The binder covers a patch of Octopus gamma-glutamylcyclotransferase where a strand and its adjoining loop meet several helices, a surface that mixes hydrophobic and charged side chains. The binder is a nanobody of 118 residues, with binding loops CDR1, CDR2 and CDR3.

Target sequence: MTGTFFYFAFGSNLLKERLLINNKTAIFKTVAKLENYCLKFAHKSITWCGHAATIVESKHDVVWGVVYEMNTSNMDSLDKQEGVDQNIYRPIEVRVKSMNDVTYDCRTYQLLGRDFGDPSPQYKDIIVRGALASGIPNDYIEFLKSIPDNGNKKKVPIYDEILSLLENSK

Starting binder: QVQLVETGGGLVQPGGSLKLSCAASGSDLPINLMGWYRQAPGKQRELVATMSSYGLINSEDSVKGRFTISRDNAKNTVYLQMNSLKPEDTAVYYCNAQIWGFFGVEYWGQGTQVTVSS

Modelled complex:
């Protein structure tokens, strides 16, 4: 199997260390924007103890994210991780632009439901860390920081795992 | 559908040891987190210890140094070695497993009784 595809991430997978937990072959490609969408949070996540990131069509809005190159053999695994088999997220194809106006046709994931709410502070922290590490524009990072959170104080095991991985990489 | 089967519970005297085992079957995806919770009569279920597939351990302070968690990832099995058992460790011990994702899935076993009594 030698085929690859592009994956556009806009949530916790902005942080490479998070993505690599389940997707060992992912290679960072670029920072990019998706036009005419906005970031929302919907449907509670057991993993994150809060509402998970999605994108909603919204004229004149922009979602910043990262493009990863991945082996086509990982597509089924990525789809299962995103809950496609559970009919919660659906895969969609989007066209994104890098800061240098290079376009990428990417697979990404969109929530089917509209149960909107807030992310956990832990989830939001991972999203902000990923945006900083990837070089997403500062204005968008300030927007991410401004998103209300649900104040979760329960332990979030994946968050602790990621922090441990980051600490060990120093 | 993931199923969890616990073994190793029983009656033991204070100061004794037991080893709990929990095997998971039916998973198409790697199990990211496995561990043990316990519930004593009239109390809420509480964390005992968890271990990620990467080896990160989280355990309750009252069992640190006495209980050791370990995993065999190839067998999808988690173990809890319980030493220096005390009467307050008496509880039903439940196996727990999580598969991480945007939403995640959590599974529970039916539990195994541990009784520490003279």
């Amino acid at each position: 199997m030698t085929g690859t595809f592009f994956y556009f991430a806009f949530g916790s997978n902005l942080l490479k260390e998070r993505l690599l937990i389940n997707n060992k072959t992912a290679i960072f490609k670029t920072v990019a924007k998706l036009e005419n969408y906005c970031l929302k949070f919907a449907h509670k996540s057991i993993t994150w103890c809060g509402h998970a990131a999605t994108i909603v069509e919204s004229k004149h809005d922009v979602v910043w994210g990262v493009v990863y190159e991945m082996n086509t053999s990982n597509m089924d695994s990525l789809d299962k991780q995103e809950g496609v088999d559970q009919n919660i997220y659906r895969p969609i194809e989007v066209r994104v632009k890098s800061m240098n106006d290079v376009t990428y046709d990417c697979r990404t994931y969109q929530l089917l439901g509209r149960d909107f709410g807030d992310p956990s502070p832990q989830y939001k922290d991972i999203i902000v860390r990923g945006a900083l590490a990837s070089g997403i524009p500062n204005d968008y990072i300030e927007f991410l920081k401004s998103i209300p959170d649900n104040g979760n104080k329960k332990k979030v095991p994946i968050y602790d795992e990621i922090l441990s991985l980051l600490e060990n990489s120093k | 559908q993931v199923q969890l089967v616990e073994t190793g519970g029983g009656l033991v005297q204070p100061g004794g040891s037991l080893k709990l085992s929990c095997a998971a079957s039916g998973s198409d995806l790697p199990i990211n987190l496995m561990g043990w919770y316990r519930q004593a009569p009239g109390k809420q279920r509480e964390l005992v210890a968890t271990m990620s597939s990467y080896g990160l351990i989280n355990s309750e302070d009252s069992v640190k140094g006495r209980f050791t968690i370990s995993r065999d990832n190839a067998k999808n099995t988690v173990y809890l070695q319980m030493n220096s058992l005390k009467p307050e460790d008496t509880a039903v011990y439940y196996c727990n497993a999580q598969i991480w994702g945007f939403f995640g899935v959590e599974y529970w076993g039916q539990g195994t009784q541990v009784t520490v009594s003279s």

All structures and outcomes here are computed predictions, plausible but never measured. Numbering runs sequentially along each chain and follows no antibody scheme. Replacements are always in the binder, and each variant is built on the best design so far, the parent sequence.

Problem. In CDR2, S52 hydrogen-bonds to target E161, while Y54 rests against target I21 and E161 and hydrogen-bonds to K24. Were the binder to carry S52A and Y54H, how would it fare?

Solution. Likely worse than the parent sequence. Alanine lacks the hydroxyl that bonded to E161, and histidine keeps only the packing against E161. Either loss could be responsible.

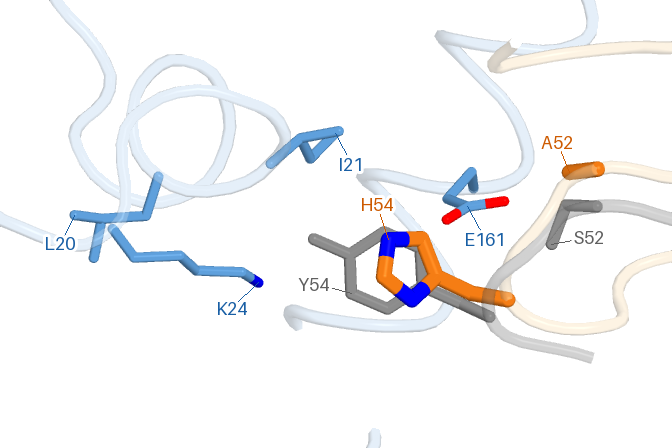
Y54H and S52A beside target L20, I21, K24 and E161, with old side chains gray, new ones orange and target residues blue. These views use one predicted model apiece and draw its polar contacts as dashes; the description keeps to bonds found in a majority of the models.

Problem. Binder N58 touches target K155. In CDR3, F102 lies against target E82 and Y89, with a backbone hydrogen bond to S45. Would you keep or drop a variant with N58D and F102L?

Solution. Keep it; predicted binding improves, making this the parent sequence. D58 adds a salt bridge to K155. L102 retains S45 and Y89, meets target A52 and bonds backbone to backbone with Q81. Pairing an acid with the lysine plausibly helps, though the replacements cannot be judged separately.

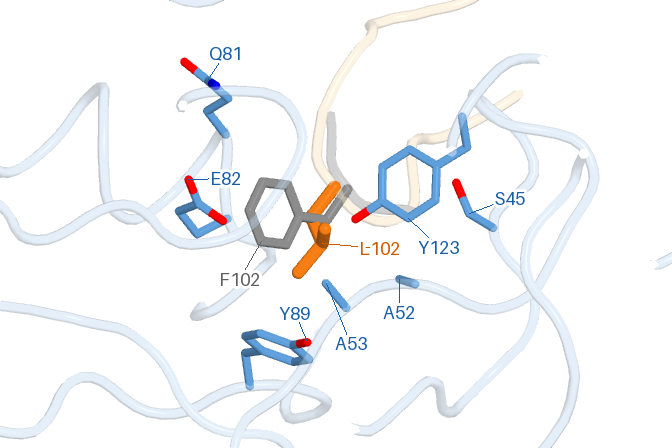
F102L among target S45, A52, A53, Q81, E82, Y89 and Y123.

Problem. Binder Y54 leans on target I21 and E161, while V105 in CDR3 only grazes target I46 and Q86. Do Y54R and V105S tighten or loosen the modelled complex?

Solution. They tighten it in the model, and both carry forward. R54 forms a salt bridge with E161, hydrogen-bonds to target S164 and lies along L165. S105 remains peripheral, and binder E106 leaves target I46. A long, positive side chain seems to suit this acidic helix, although V105S may contribute.

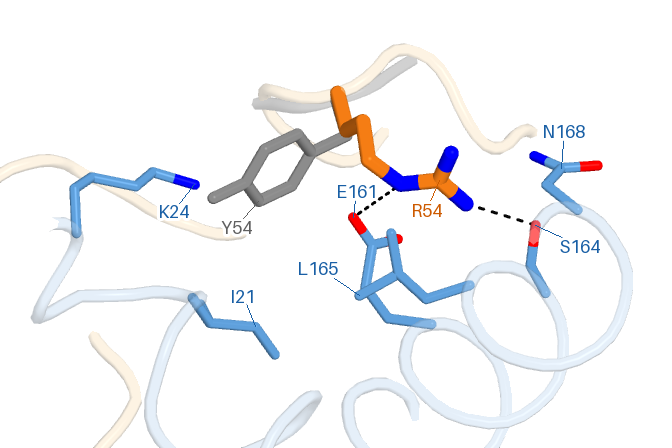
Y54R with target I21, K24, E161, S164, L165 and N168.

Problem. Binder L102 contacts target A52 and Y89, and F103 spreads across a site that includes target H43, S45, I88, Y89 and L111. Are L102N and F103L likely to strengthen binding?

Solution. Yes, likely, and both join the parent sequence. N102 hydrogen-bonds to target E82 while staying against Y89. L103 covers less surface but retains H43, S45, I88 and Y89, plus the backbone bonds to target S45, I46 and T47. The new polar contact may help, with leucine supplying enough hydrophobic bulk beside it.

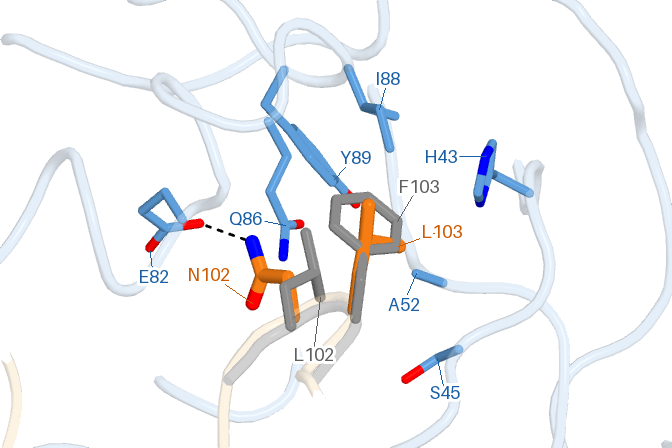
F103L and L102N amid target H43, S45, A52, E82, Q86, I88 and Y89.

Problem. N32 in CDR1 brushes target I21 and N22, and G101 in CDR3 makes a backbone hydrogen bond to target T47. Which direction does binding move with N32D and G101R?

Solution. Downward, by prediction. D32 stays marginal. R101 keeps the T47 bond and reaches target Q81, but binder N102 loses its packing against target E82. A large side chain in place of glycine may disturb the loop, or the new acid may be unwelcome.

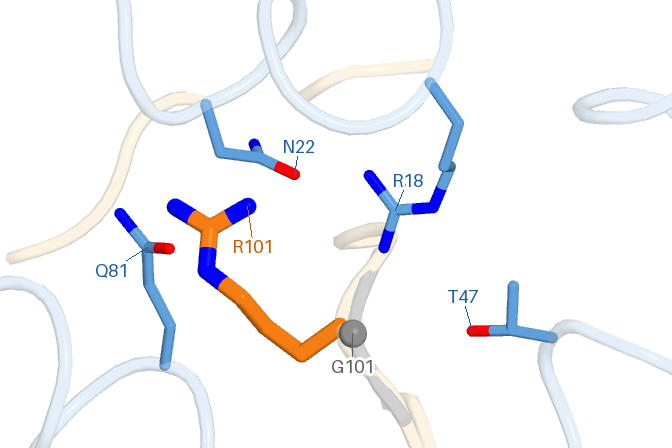
G101R near target R18, N22, T47 and Q81.

Problem. L56 in CDR2 rests on target D160, and G104 in CDR3 skims target I46, T47 and Q86. How would a binder carrying L56H and G104Q fare?

Solution. Likely far worse than the parent sequence. H56 hardly reaches the target, while Q104 presses against I46. Binder L29 and W100 gain contacts, but backbone bonds vanish between G101 and target T47, and between L103 and target S45 and I46. The loop may need glycine at 104 to keep its backbone aligned.

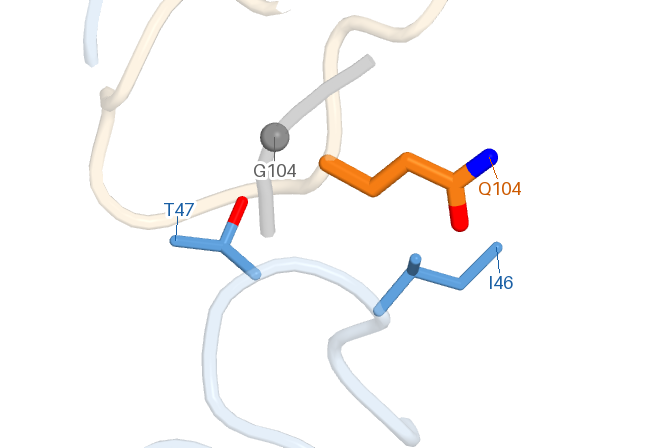
G104Q beside target I46 and T47.

Problem. D28 in CDR1 forms a salt bridge with target K80, and binder N102 hydrogen-bonds to target E82. Would you keep or drop D28N with N102D?

Solution. Either way; predicted binding hardly shifts, and the parent sequence stays. The salt bridge disappears, and D102 puts a negative charge near E82 while retaining target S45 and Y89. Both changes look unfavorable, so the contacts do not explain the tie.

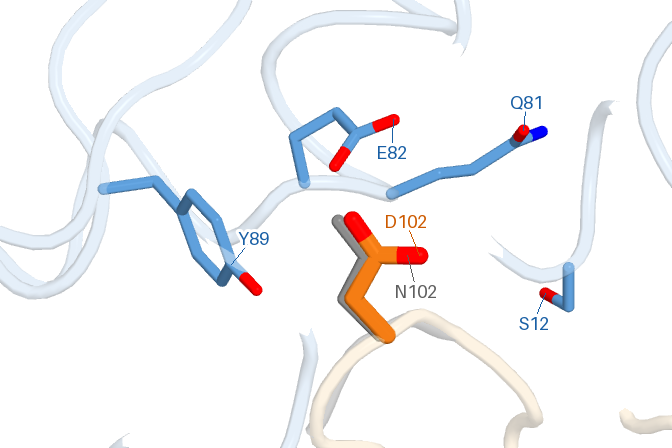
N102D with target S12, Q81, E82 and Y89.

Problem. L33 in CDR1 touches target P157, and binder L103 nestles among target H43, S45, I88 and Y89. Do L33G and L103K tighten or loosen the modelled complex?

Solution. They loosen it greatly in the model, which finds no reliable placement for the binder, so new contacts cannot be read. Removing a hydrophobic side chain and putting a charge in a largely nonpolar site could each be costly.

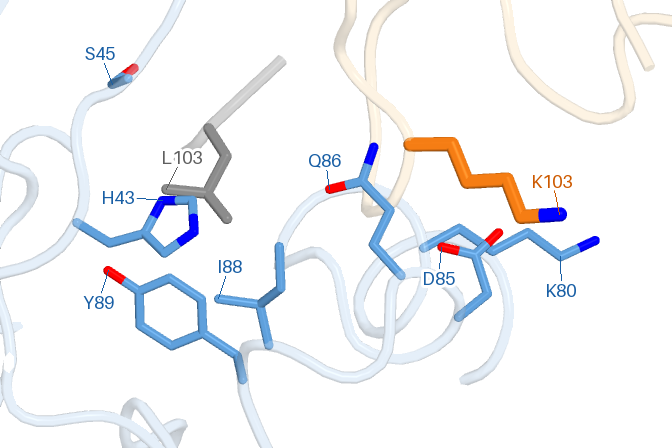
L103K, laid onto the parent's pose, with target H43, S45, K80, D85, Q86, I88 and Y89.

Problem. Binder L33 sits against target P157, and G101 bonds through its backbone to target T47. Are L33I and G101R likely to strengthen binding?

Solution. No, they probably weaken it sharply. Yet I33 still meets P157, R101 keeps T47 and hydrogen-bonds to target Q86, and binder G104 gains a backbone bond to T47. These contacts leave the decline unexplained. G101R has now appeared in two poorer variants, which makes it suspect, though it is never tested alone.

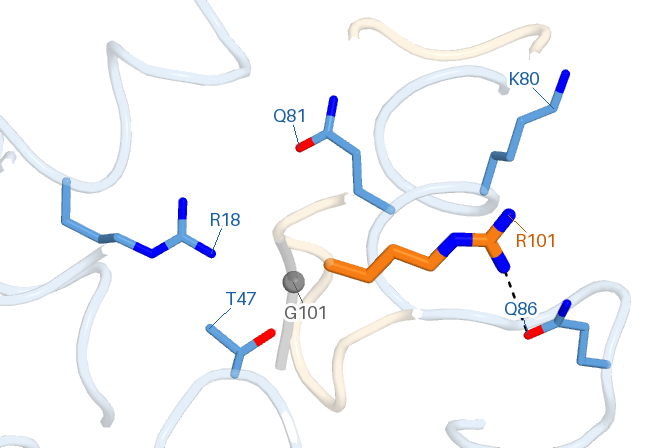
G101R among target R18, T47, K80, Q81 and Q86.

Problem. Binder N102 bonds to target S45, Q81 and E82, while G104 makes only glancing contact around target T47. Which way does binding move with N102L and G104D?

Solution. Downward in the model, and the binder shifts position. L102 now meets target Y7, L78, E82 and Y109. D104 forms a salt bridge with target R18 and hydrogen-bonds to T47 and W48. These gains apparently fail to repay the backbone bonds lost from binder G101 to T47 and from N102 and L103 to S45.

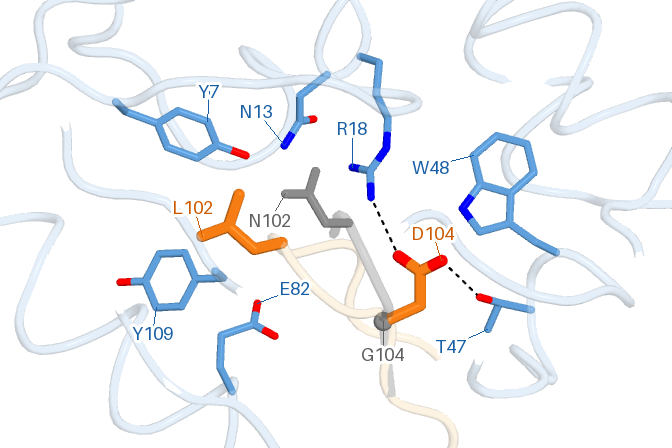
N102L and G104D, with the old binder laid onto the new pose, near target Y7, N13, R18, T47, W48, E82 and Y109.

Problem. Binder S52 hydrogen-bonds to target E161, and L103 contacts target H43, S45, I88 and Y89. Were the binder to carry S52G and L103F, how would it compare?

Solution. Likely worse than the parent sequence. G52 makes no lasting contact. F103 picks up target K44 and I46 but leaves Y89, and binder N102 loses its bond to target Q81 and its packing against E82. The missing hydroxyl or the unsettled neighbor could explain the result.

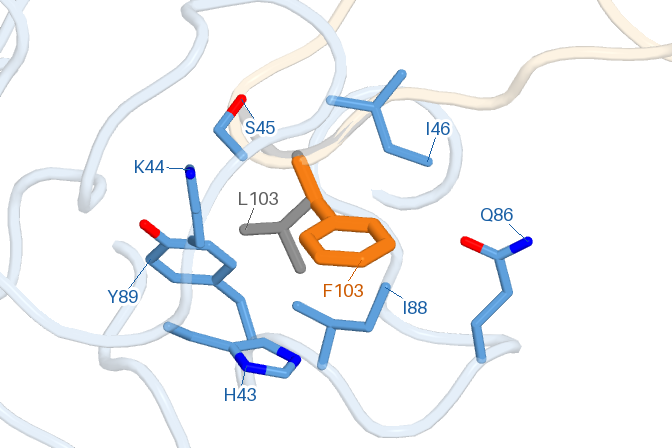
L103F amid target H43, K44, S45, I46, Q86, I88 and Y89.

Problem. Take the same binder residues, S52 at target E161 and L103 beside target Y89. Would you keep or drop S52R with L103V?

Solution. Drop it; predicted binding suffers. R52 gains a salt bridge to E161, but binder L56 leaves target D160. V103 keeps its backbone bonds yet no longer rests against target S45 or Y89, and binder N102 again loses contacts with Q81 and E82. Valine may be too short, and arginine too bulky.

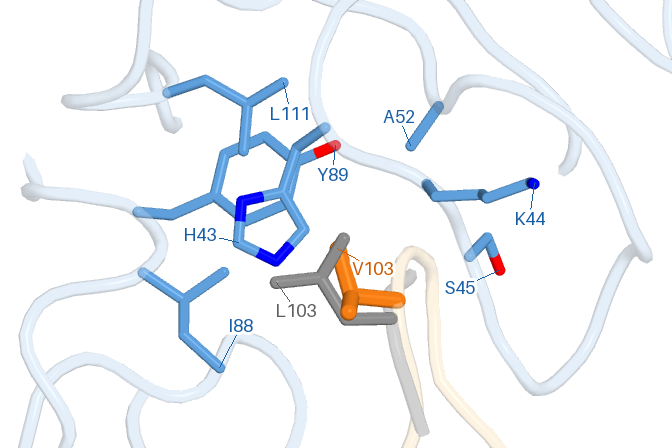
L103V with target H43, K44, S45, A52, I88, Y89 and L111.

Problem. Binder L56 touches target D160, and W100 in CDR3 spans target T47, P157, I158 and E161. Do L56Q and W100F tighten or loosen the modelled complex?

Solution. They are predicted to loosen it greatly. Q56 scarcely meets the helix, F100 falls short of E161, and binder R54 loses its bond to target S164. Tryptophan's broad ring may be needed to bridge loop and helix, though losing the leucine could matter too.

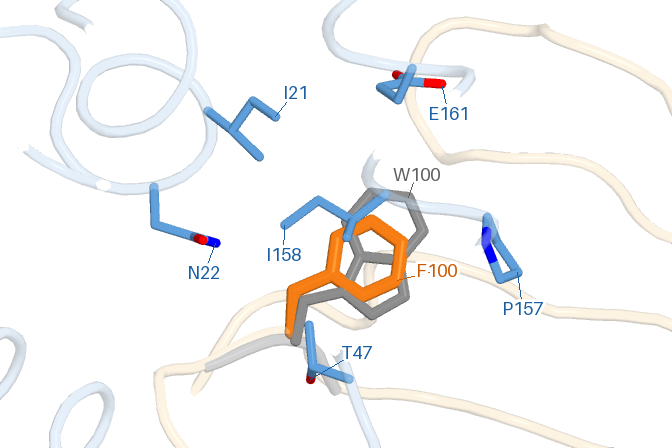
W100F near target I21, N22, T47, P157, I158 and E161.

Problem. Binder S52 and W100 both contact target E161, the former by hydrogen bonding and the latter by packing. Are S52Y and W100Y likely to strengthen binding?

Solution. No, they probably weaken it severely. Y52 lies against target P157 and E161 and bonds to the P157 backbone. Y100 hydrogen-bonds to E161 and trades P157 for target I21. Meanwhile binder R54 loses its bond to target S164 and L56 leaves D160, suggesting that the tyrosines fit at their neighbors' expense.

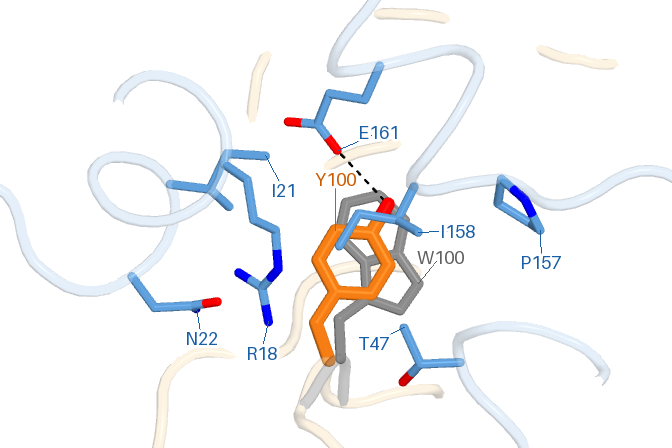
W100Y among target R18, I21, N22, T47, P157, I158 and E161.

Problem. Binder N32 lies at the fringe of target I21 and N22, as G104 does at target I46, T47 and Q86. Which direction does binding move with N32Q and G104M?

Solution. Steeply downward, by prediction. Q32 now contacts I21, and M104 covers I46 and T47, but binder L103 loses its backbone bonds to those same loop residues. Every variant with a side chain at 104 disrupts this backbone bonding, which suggests that glycine's small size or flexibility matters.

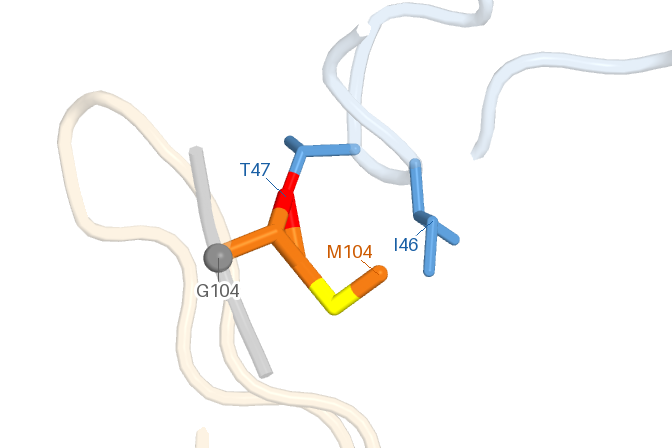
G104M beside target I46 and T47.

Problem. Binder N102 hydrogen-bonds to target E82, and L103 rests against target H43, S45, I88 and Y89. How would the binder fare with N102F and L103F?

Solution. Likely worse than the parent sequence. The backbone bonds survive, but F102 touches E82 without hydrogen-bonding to it, and F103 swaps packing against S45 and Y89 for target K44 and I46. Adjacent rings seem to fit less well than asparagine beside leucine.

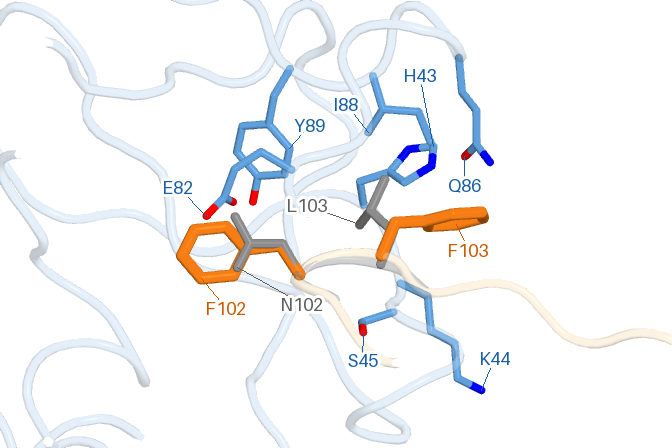
L103F and N102F with target H43, K44, S45, E82, Q86, I88 and Y89.

The best design overall is the fourth variant, which differs from the start by Y54R, N58D, F102N, F103L and V105S. Its interface is confidently modelled, and it is predicted to bind far better than the starting binder.

Final binder: QVQLVETGGGLVQPGGSLKLSCAASGSDLPINLMGWYRQAPGKQRELVATMSSRGLIDSEDSVKGRFTISRDNAKNTVYLQMNSLKPEDTAVYYCNAQIWGNLGSEYWGQGTQVTVSS

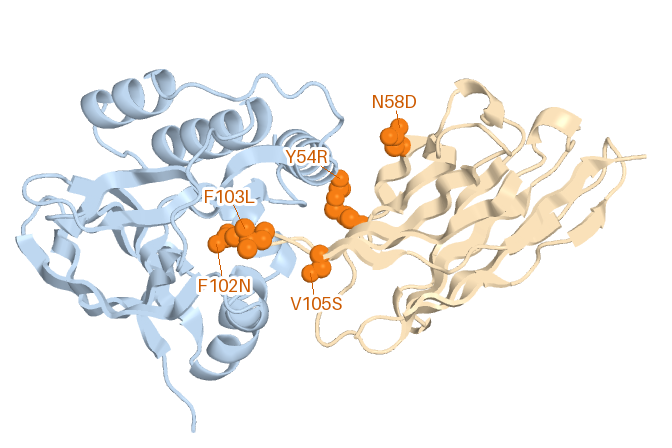
The whole final complex, target pale blue and binder pale orange, with side chains that differ from the start as orange spheres.

What, then, does this target want? Replacements come in pairs, so preferences at single positions are inferences. The predictions favor a CDR3 whose backbone at 101 to 103 hydrogen-bonds to target S45, I46 and T47, with glycine at 101 and 104. They favor tryptophan at 100 between the target's loop and helix, a small polar residue at 102 near target E82, and leucine at 103 against target H43, I88 and Y89. At the edge, binder S105 hydrogen-bonds to target Q86 in the final model.

Along the target's stretch from K155 to L165, the predictions favor complementary charges, with binder R54 facing E161 and D58 facing K155, supported by a small hydroxyl at 52 and leucines at 33 and 56. The salt bridge from binder D28 to target K80 appears less essential. They disfavor variants that replace the CDR3 glycines, shrink W100, alter S52 or put lysine or valine at 103, and above all those that gain side-chain contacts at the cost of the loop's backbone bonds.